Sequence variants of a minibinder against a Streptomyces RelE/ParE family toxin

The target is a type II toxin-antitoxin system RelE/ParE family toxin from Streptomyces, or possibly one domain of it.

Target sequence: MTEEEPWAVRLSPQAAKTLAELPGPARETVRDVLDIAVRSPWGWPQWNAGDPEGQDVRAASVGQLSVVYVVNRLTRRLSVLGIVWLG

Starting binder sequence: EEQEKKDLAALKALLKEVKAAAKKGPAALKKVLKRHRRFLEKQFPSKMMKNFWALVEKGEVEKAKKAFEQLVELKGAIVERGEYMKDYLKNQ

Predicted complex (target, then binder):
């Protein structure tokens, strides 16, 4: 098996603004979620399990924090579409 | 069919109602959001909606309004992603 290059994370401008405004514990949770995601891009649940074309859109919900990202296979990047704090 | 675009437009219209209701207070905000519960629960994963309703019930108007703004923005980004990918594939 070819040793893989690491997956990179890109935050949308909106996601970056949300991250900067989060309470410290929630911001740490985002980091933990994304650390897991770069090691296993499809490990978090799919945003819409009923969409056969949406396998690359993932939604990680931990407590009251949700991080939604797209796995971009061509650029080997996780594009964070949004971070939502519901606490 | 362009149901996703119709749903996004409906979410944006609801956001205007939510902003107006937030100025009136937590009871008005809850009423507007609960009136649209079935529609909203179709738009987002169930765990996110469960957390959202819990936040709404706390009565913290500005937090609930901000959370809903973020949900609408997220849905917009998901819909926009689909449109960008479709256009990209056509132009290859």
């Amino acid at each position: 098996m070819t040793e893989e290059e690491p997956w990179a994370v890109r935050l949308s401008p909106q996601a970056a603004k949300t991250l900067a405004e989060l309470p410290g514990p929630a911001r740490e949770t985002v980091r933990d979620v994304l650390d897991i995601a770069v090691r296993s891009p499809w490990g978090w649940p799919q945003w819409n399990a009923g969409d056969p074309e949406g396998q690359d859109v993932r939604a990680a919900s931990v407590g009251q924090l949700s991080v939604v990202y797209v796995v971009n296979r061509l650029t080997r990047r996780l594009s964070v579409l949004g971070i939502v704090w519901l606490g | 069919e362009e149901q996703e675009k119709k749903d996004l437009a409906a979410l944006k219209a609801l956001l205007k109602e939510v902003k107006a209701a937030a100025k009136k207070g937590p009871a008005a905000l809850k009423k507007v959001l609960k009136r649209h519960r079935r529609f909203l629960e179709k738009q987002f994963p169930s765990k996110m909606m469960k957390n959202f309703w819990a936040l709404v019930e706390k009565g913290e108007v500005e937090k609930a309004k901000k959370a809903f703004e973020q949900l609408v923005e997220l849905k917009g980004a998901i819909v926009e992603r689909g449109e960008y990918m479709k256009d990209y594939l056509k132009n290859q």

All structures and outcomes here come from computational prediction and assessment of the interface, not from measurement.

Predicted affinity for the target improves after A67G. In binder helix 4, A67 grazes target V84, W85 and L86, whereas G67 grazes only L86, and binder Q70 gains a hydrogen bond to the backbone of target W85. Removing the methyl group may let the helix settle against this strand. The mutant becomes the incumbent, the best design so far, which receives further edits until a better one replaces it.

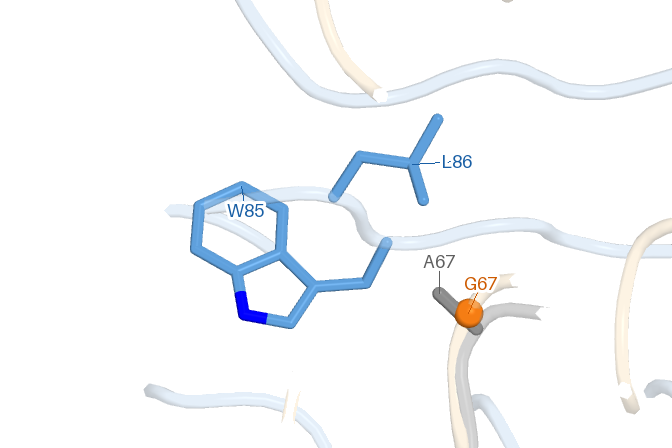
A67G beside target W85 and L86, with the old side chain in gray, the new one in orange and target residues in blue. Here and below, any dashes link polar atoms that lie close in one sampled model; the text goes by what most predictions agree on, which may be fewer bonds.

L71M+R81F strengthens predicted binding, and both helix 4 edits are carried forward. L71 rests on target V84, while the longer, flexible methionine also reaches target L86. R81 has no stable partner in the incumbent, but F81 meets target V70. Binder Y88 also gains target L74, although binder M48 loses target W47 and S66. Wider hydrophobic coverage plausibly explains the gain, which cannot be assigned to either edit alone.

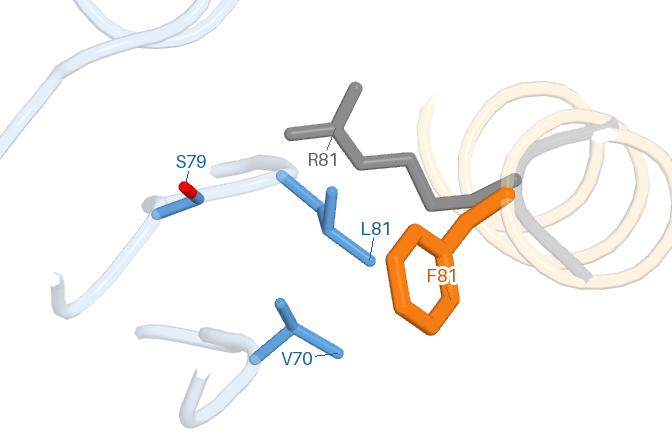
R81F with target V70, S79 and L81.

Predicted affinity for the M71I+F81W+K86L mutant goes down, so the incumbent stands. I71 keeps target V84 but loses target L86, W81 adds target N72 to V70, and binder position 86 has no lasting contact before or after. Binder M48 shifts from target V84 to W47. A β-branched residue may fit poorly at position 71, though the other edits could contribute.

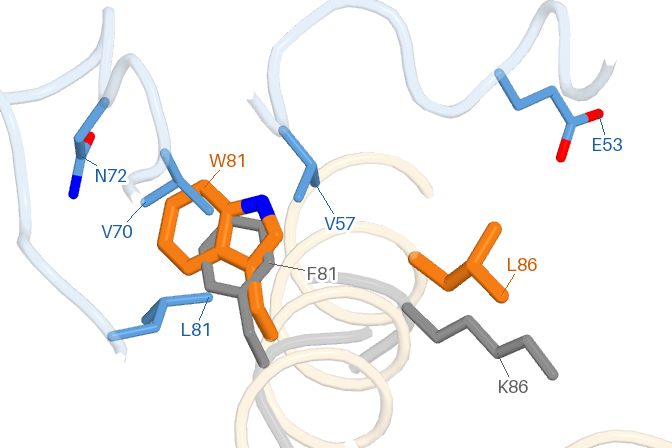
F81W and K86L with target E53, V57, V70, N72 and L81.

With K75W+F81E in place, the binder is predicted to match the incumbent, and neither edit is kept. W75 in helix 4 only brushes target W47, as the lysine does. E81 lies against target V70 and adds target L81, presumably through its methylene groups, which suggests that an aromatic ring is not essential here.

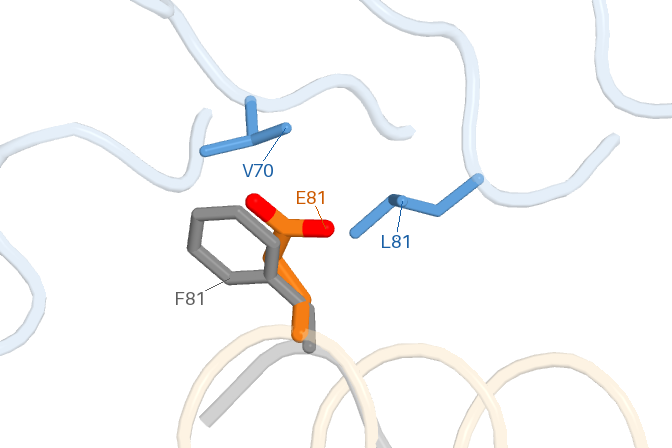
F81E with target V70 and L81.

If we introduce K63R+Y88L, modelled binding holds steady and the incumbent remains. In helix 4, K63 touches target G87, whereas R63 hydrogen-bonds to its backbone. L88 loses the contact that Y88 makes with target L74. The two changes may offset each other, or both may matter little.

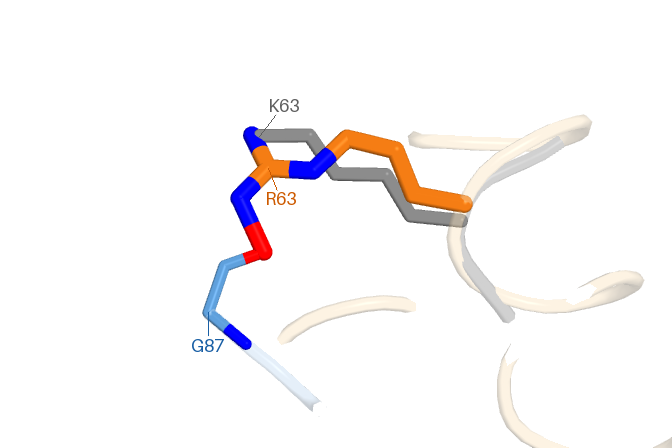
K63R with target G87.

Next to the incumbent, the G82K mutant is predicted to bind equally well, and it is not adopted. G82 in helix 4 has no regular partner, while K82 forms a salt bridge with target D51, and binder M48 regains target W47. The cost of desolvating and ordering the lysine may cancel the attraction between the charges.

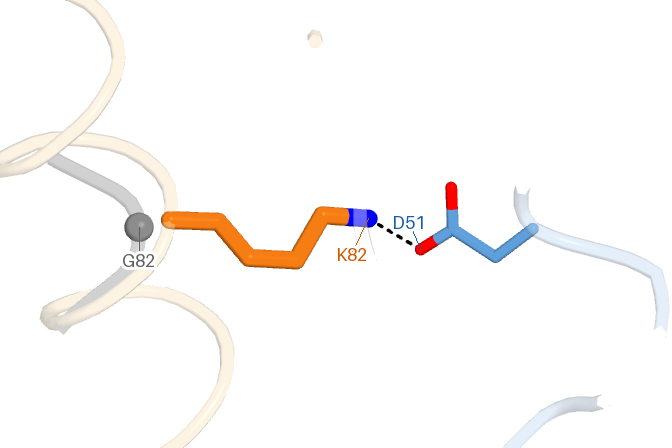
G82K with target D51.

Computed affinity after K66L+E73Q+I78Y is greatly reduced, and these helix 4 edits are dropped. L66 gives up the salt bridge between K66 and target E21. Q73 stays against target Q14 and adds a hydrogen bond to it, and Y78 reaches target V57 as well as W47, while binder Y88 loses target L74. The missing charge pair or crowding by the tyrosine could be responsible, but the mutant does not separate them.

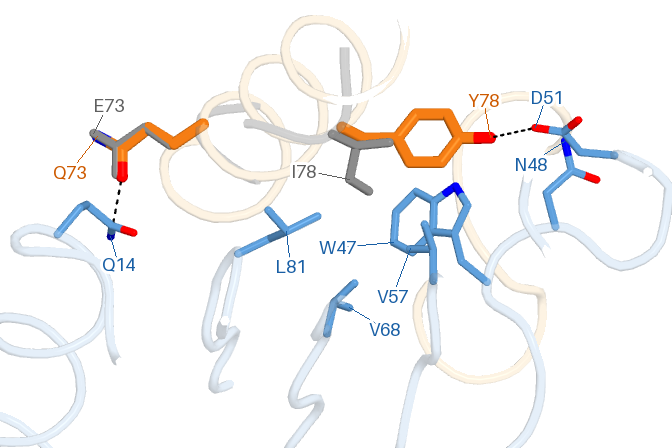
I78Y and E73Q with target residues including Q14, W47 and V57.

M48E leaves predicted binding essentially unchanged and is not kept. In helix 3, M48 contacts target V84, whereas E48 lies against target W47 and S66 and hydrogen-bonds to target S61 and S66. Binder F44 loses target W47. The serine hydroxyls suit a carboxylate, and those bonds may compensate for the lost nonpolar contacts.

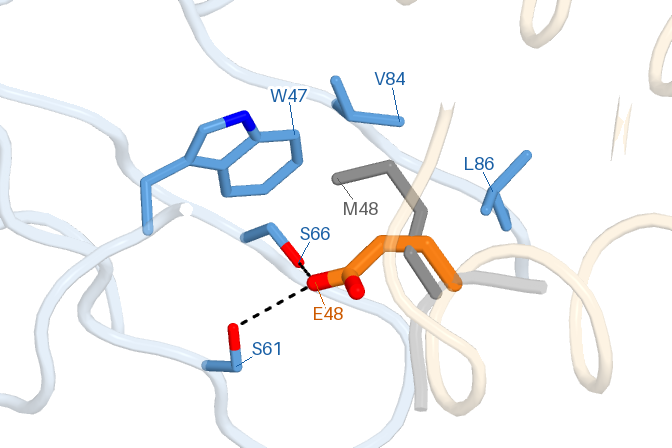
M48E with target W47, S61, S66, V84 and L86.

Predicted affinity for the Q70N+M71Y mutant falls, leaving the incumbent in place. The shorter N70 keeps target V84 but hydrogen-bonds to target T18 instead of the W85 backbone. Y71 only skims target W47 and V84, where methionine sits against V84 and L86. Binder M48 gains target W47 and L86, while binder F44 loses W47. Either edit may loosen the fit along the target strand.

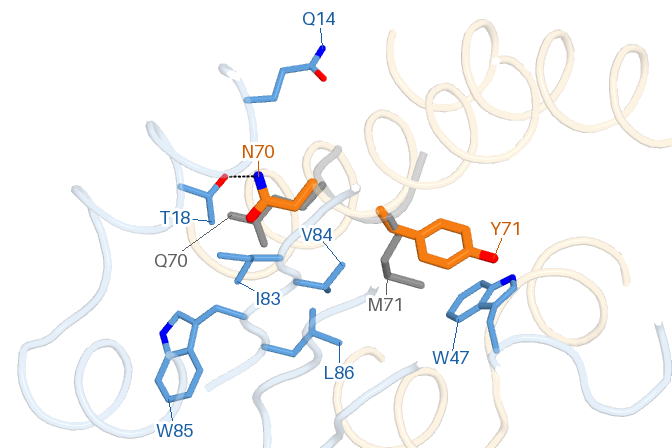
Q70N and M71Y with target residues including T18, W47, V84, W85 and L86.

With N51F+F81I in place, the binder is expected to perform about as well as the incumbent, which is retained. F51 in helix 3 covers target G63, Q64 and L86 but cannot make the asparagine's hydrogen bond to the G63 backbone. I81 exchanges target V70 for target L81, and binder M71 loses target L86. New nonpolar contact may balance these losses.

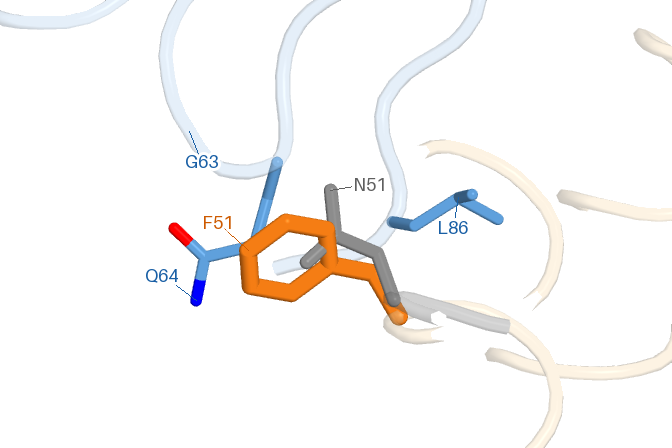
N51F with target G63, Q64 and L86.

Introducing P26V gives steady predicted binding, and the edit is set aside. Neither proline nor valine at this helix 2 position engages the target, consistent with the neutral result.

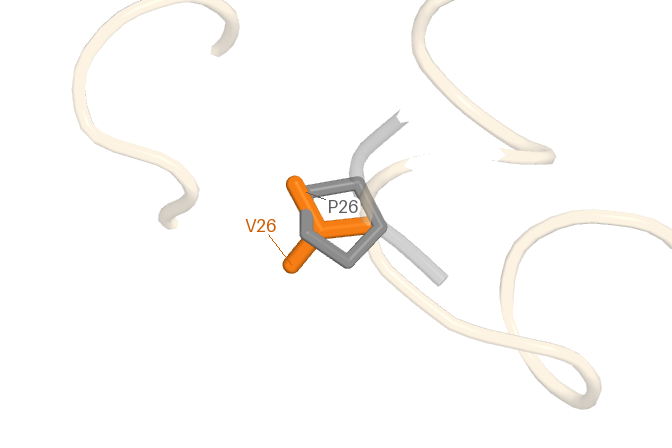
P26V, with no target residue near enough to be drawn.

Next to the incumbent, the E4F+M71I mutant is predicted to bind far worse and is discarded. F4 in helix 1 reaches target P52, where E4 has no persistent contact. I71 keeps only a marginal touch on target V84 and L86, and binder M48 again moves from target V84 to W47. A second decline with I71 points to a poor fit for isoleucine, although E4F may share the responsibility.

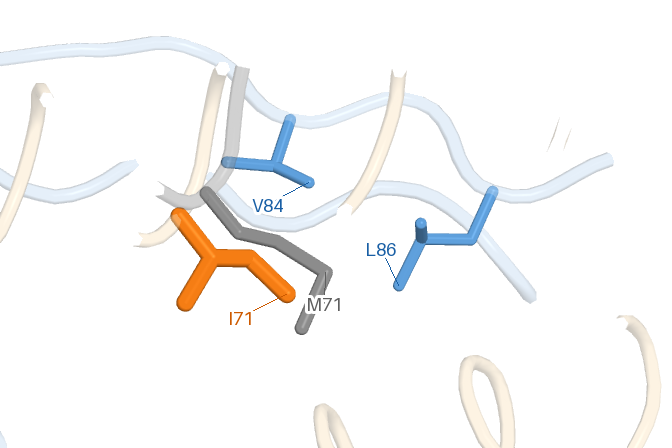
M71I with target V84 and L86.

Modelled affinity improves after E1S+F81Y+G82K, and this mutant becomes the incumbent. Y81 spans target V57 and V70, where F81 meets only V70. K82 adds the salt bridge to target D51, binder M48 regains target W47, and the binder's N-terminal residue remains without a partner. Because G82K alone is neutral, the tyrosine's broader contact, perhaps together with the lysine, is a plausible cause, but no mutant isolates it.

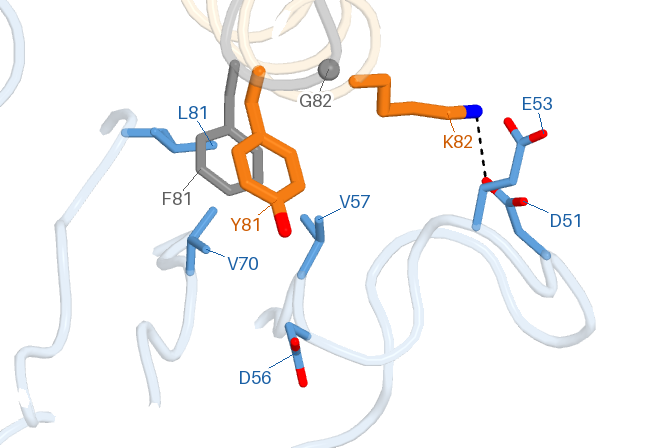
F81Y and G82K with target residues including D51, V57 and V70.

M48I leaves computed binding about the same and is not carried forward. M48 contacts target W47 and V84, while I48 keeps W47 and trades V84 for target S66. As with glutamate, this position appears to accept a different set of partners at little cost.

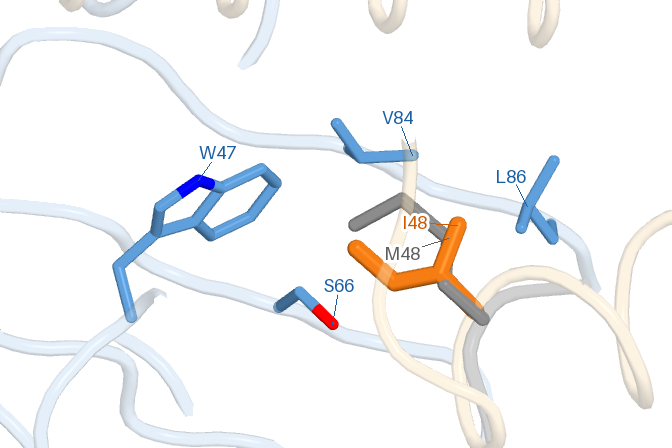
M48I with target W47, S66, V84 and L86.

Predicted affinity for the E73V mutant stays the same, as does the incumbent. Both side chains lean on target Q14, so the charge seems dispensable. This makes E73Q a less likely cause of the decline with K66L+E73Q+I78Y.

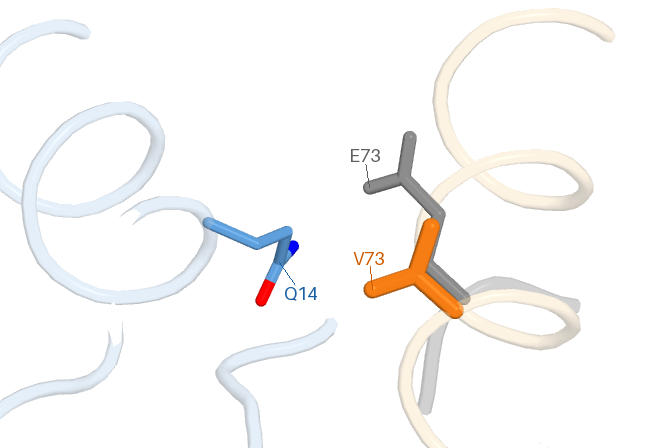
E73V with target Q14.

With P45F+N51T+L55Y in place, the binder is predicted to fall far short of the incumbent, and the edits are rejected. In a binder loop, F45 adds target S61 to the proline's contact with W47. In helix 3, T51 keeps target Q64 and L86 but loses the bond to the G63 backbone. Y55 retains the leucine's contact with target L86 and hydrogen-bonds to target Q64 and the L86 and G87 backbones. However, binder M48 loses target W47 and binder M71 loses target L86. The larger rings may displace existing packing, though the contacts do not explain the size of the drop.

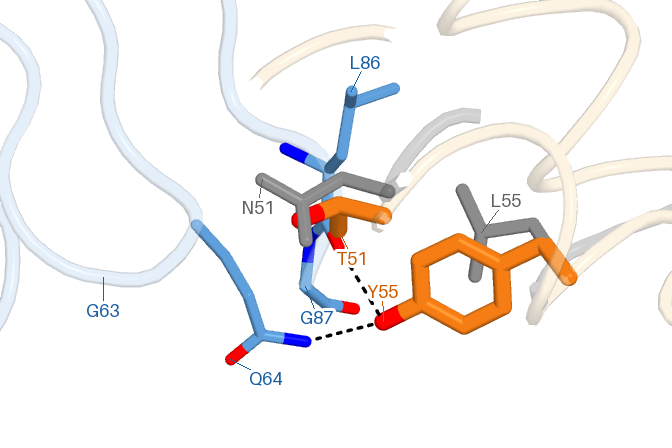
L55Y and N51T with target G63, Q64, L86 and G87.

The best design overall is E1S+A67G+L71M+R81Y+G82K relative to the start. It is predicted to bind far better than the starting binder, and its interface is modelled with confidence.

Final binder sequence: SEQEKKDLAALKALLKEVKAAAKKGPAALKKVLKRHRRFLEKQFPSKMMKNFWALVEKGEVEKAKKGFEQMVELKGAIVEYKEYMKDYLKNQ

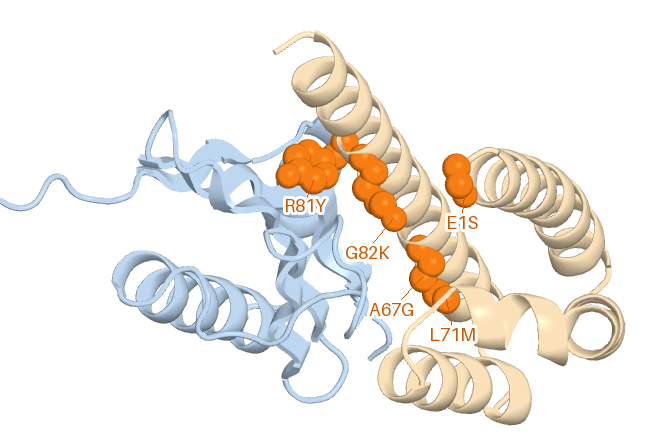
The final complex, with the target in pale blue, the binder in pale orange and side chains that differ from the start as orange spheres.

For this target, the predictions favor a largely hydrophobic face on binder helix 4, with glycine at 67 and methionine at 71 beside target V84 and L86. Binder L74 covers target W47, V68, L81 and V84, binder I78 meets target W47 and V57, and binder Y81 spans target V57 and V70, although position 81 appears to tolerate other side chains. Binder F44 and P45 add nonpolar contact with target W47, as binder F52 and L55 do with target L86. Of these, F44, F52 and L74 are never varied, so their roles rest on the structure alone.

Around this core, the favored design uses binder N51, K63 and Q70 to hydrogen-bond to the target backbone, and binder K66 and K82 to pair with target E21 and D51. Binder positions 26, 48 and 73 accept the substitutions tried. The predictions disfavor combinations that put isoleucine or tyrosine at 71, remove K66 while enlarging 78, or place aromatic rings at 45 and 55 alongside threonine at 51. Extra hydrogen bonds or a salt bridge do not by themselves ensure tighter predicted binding.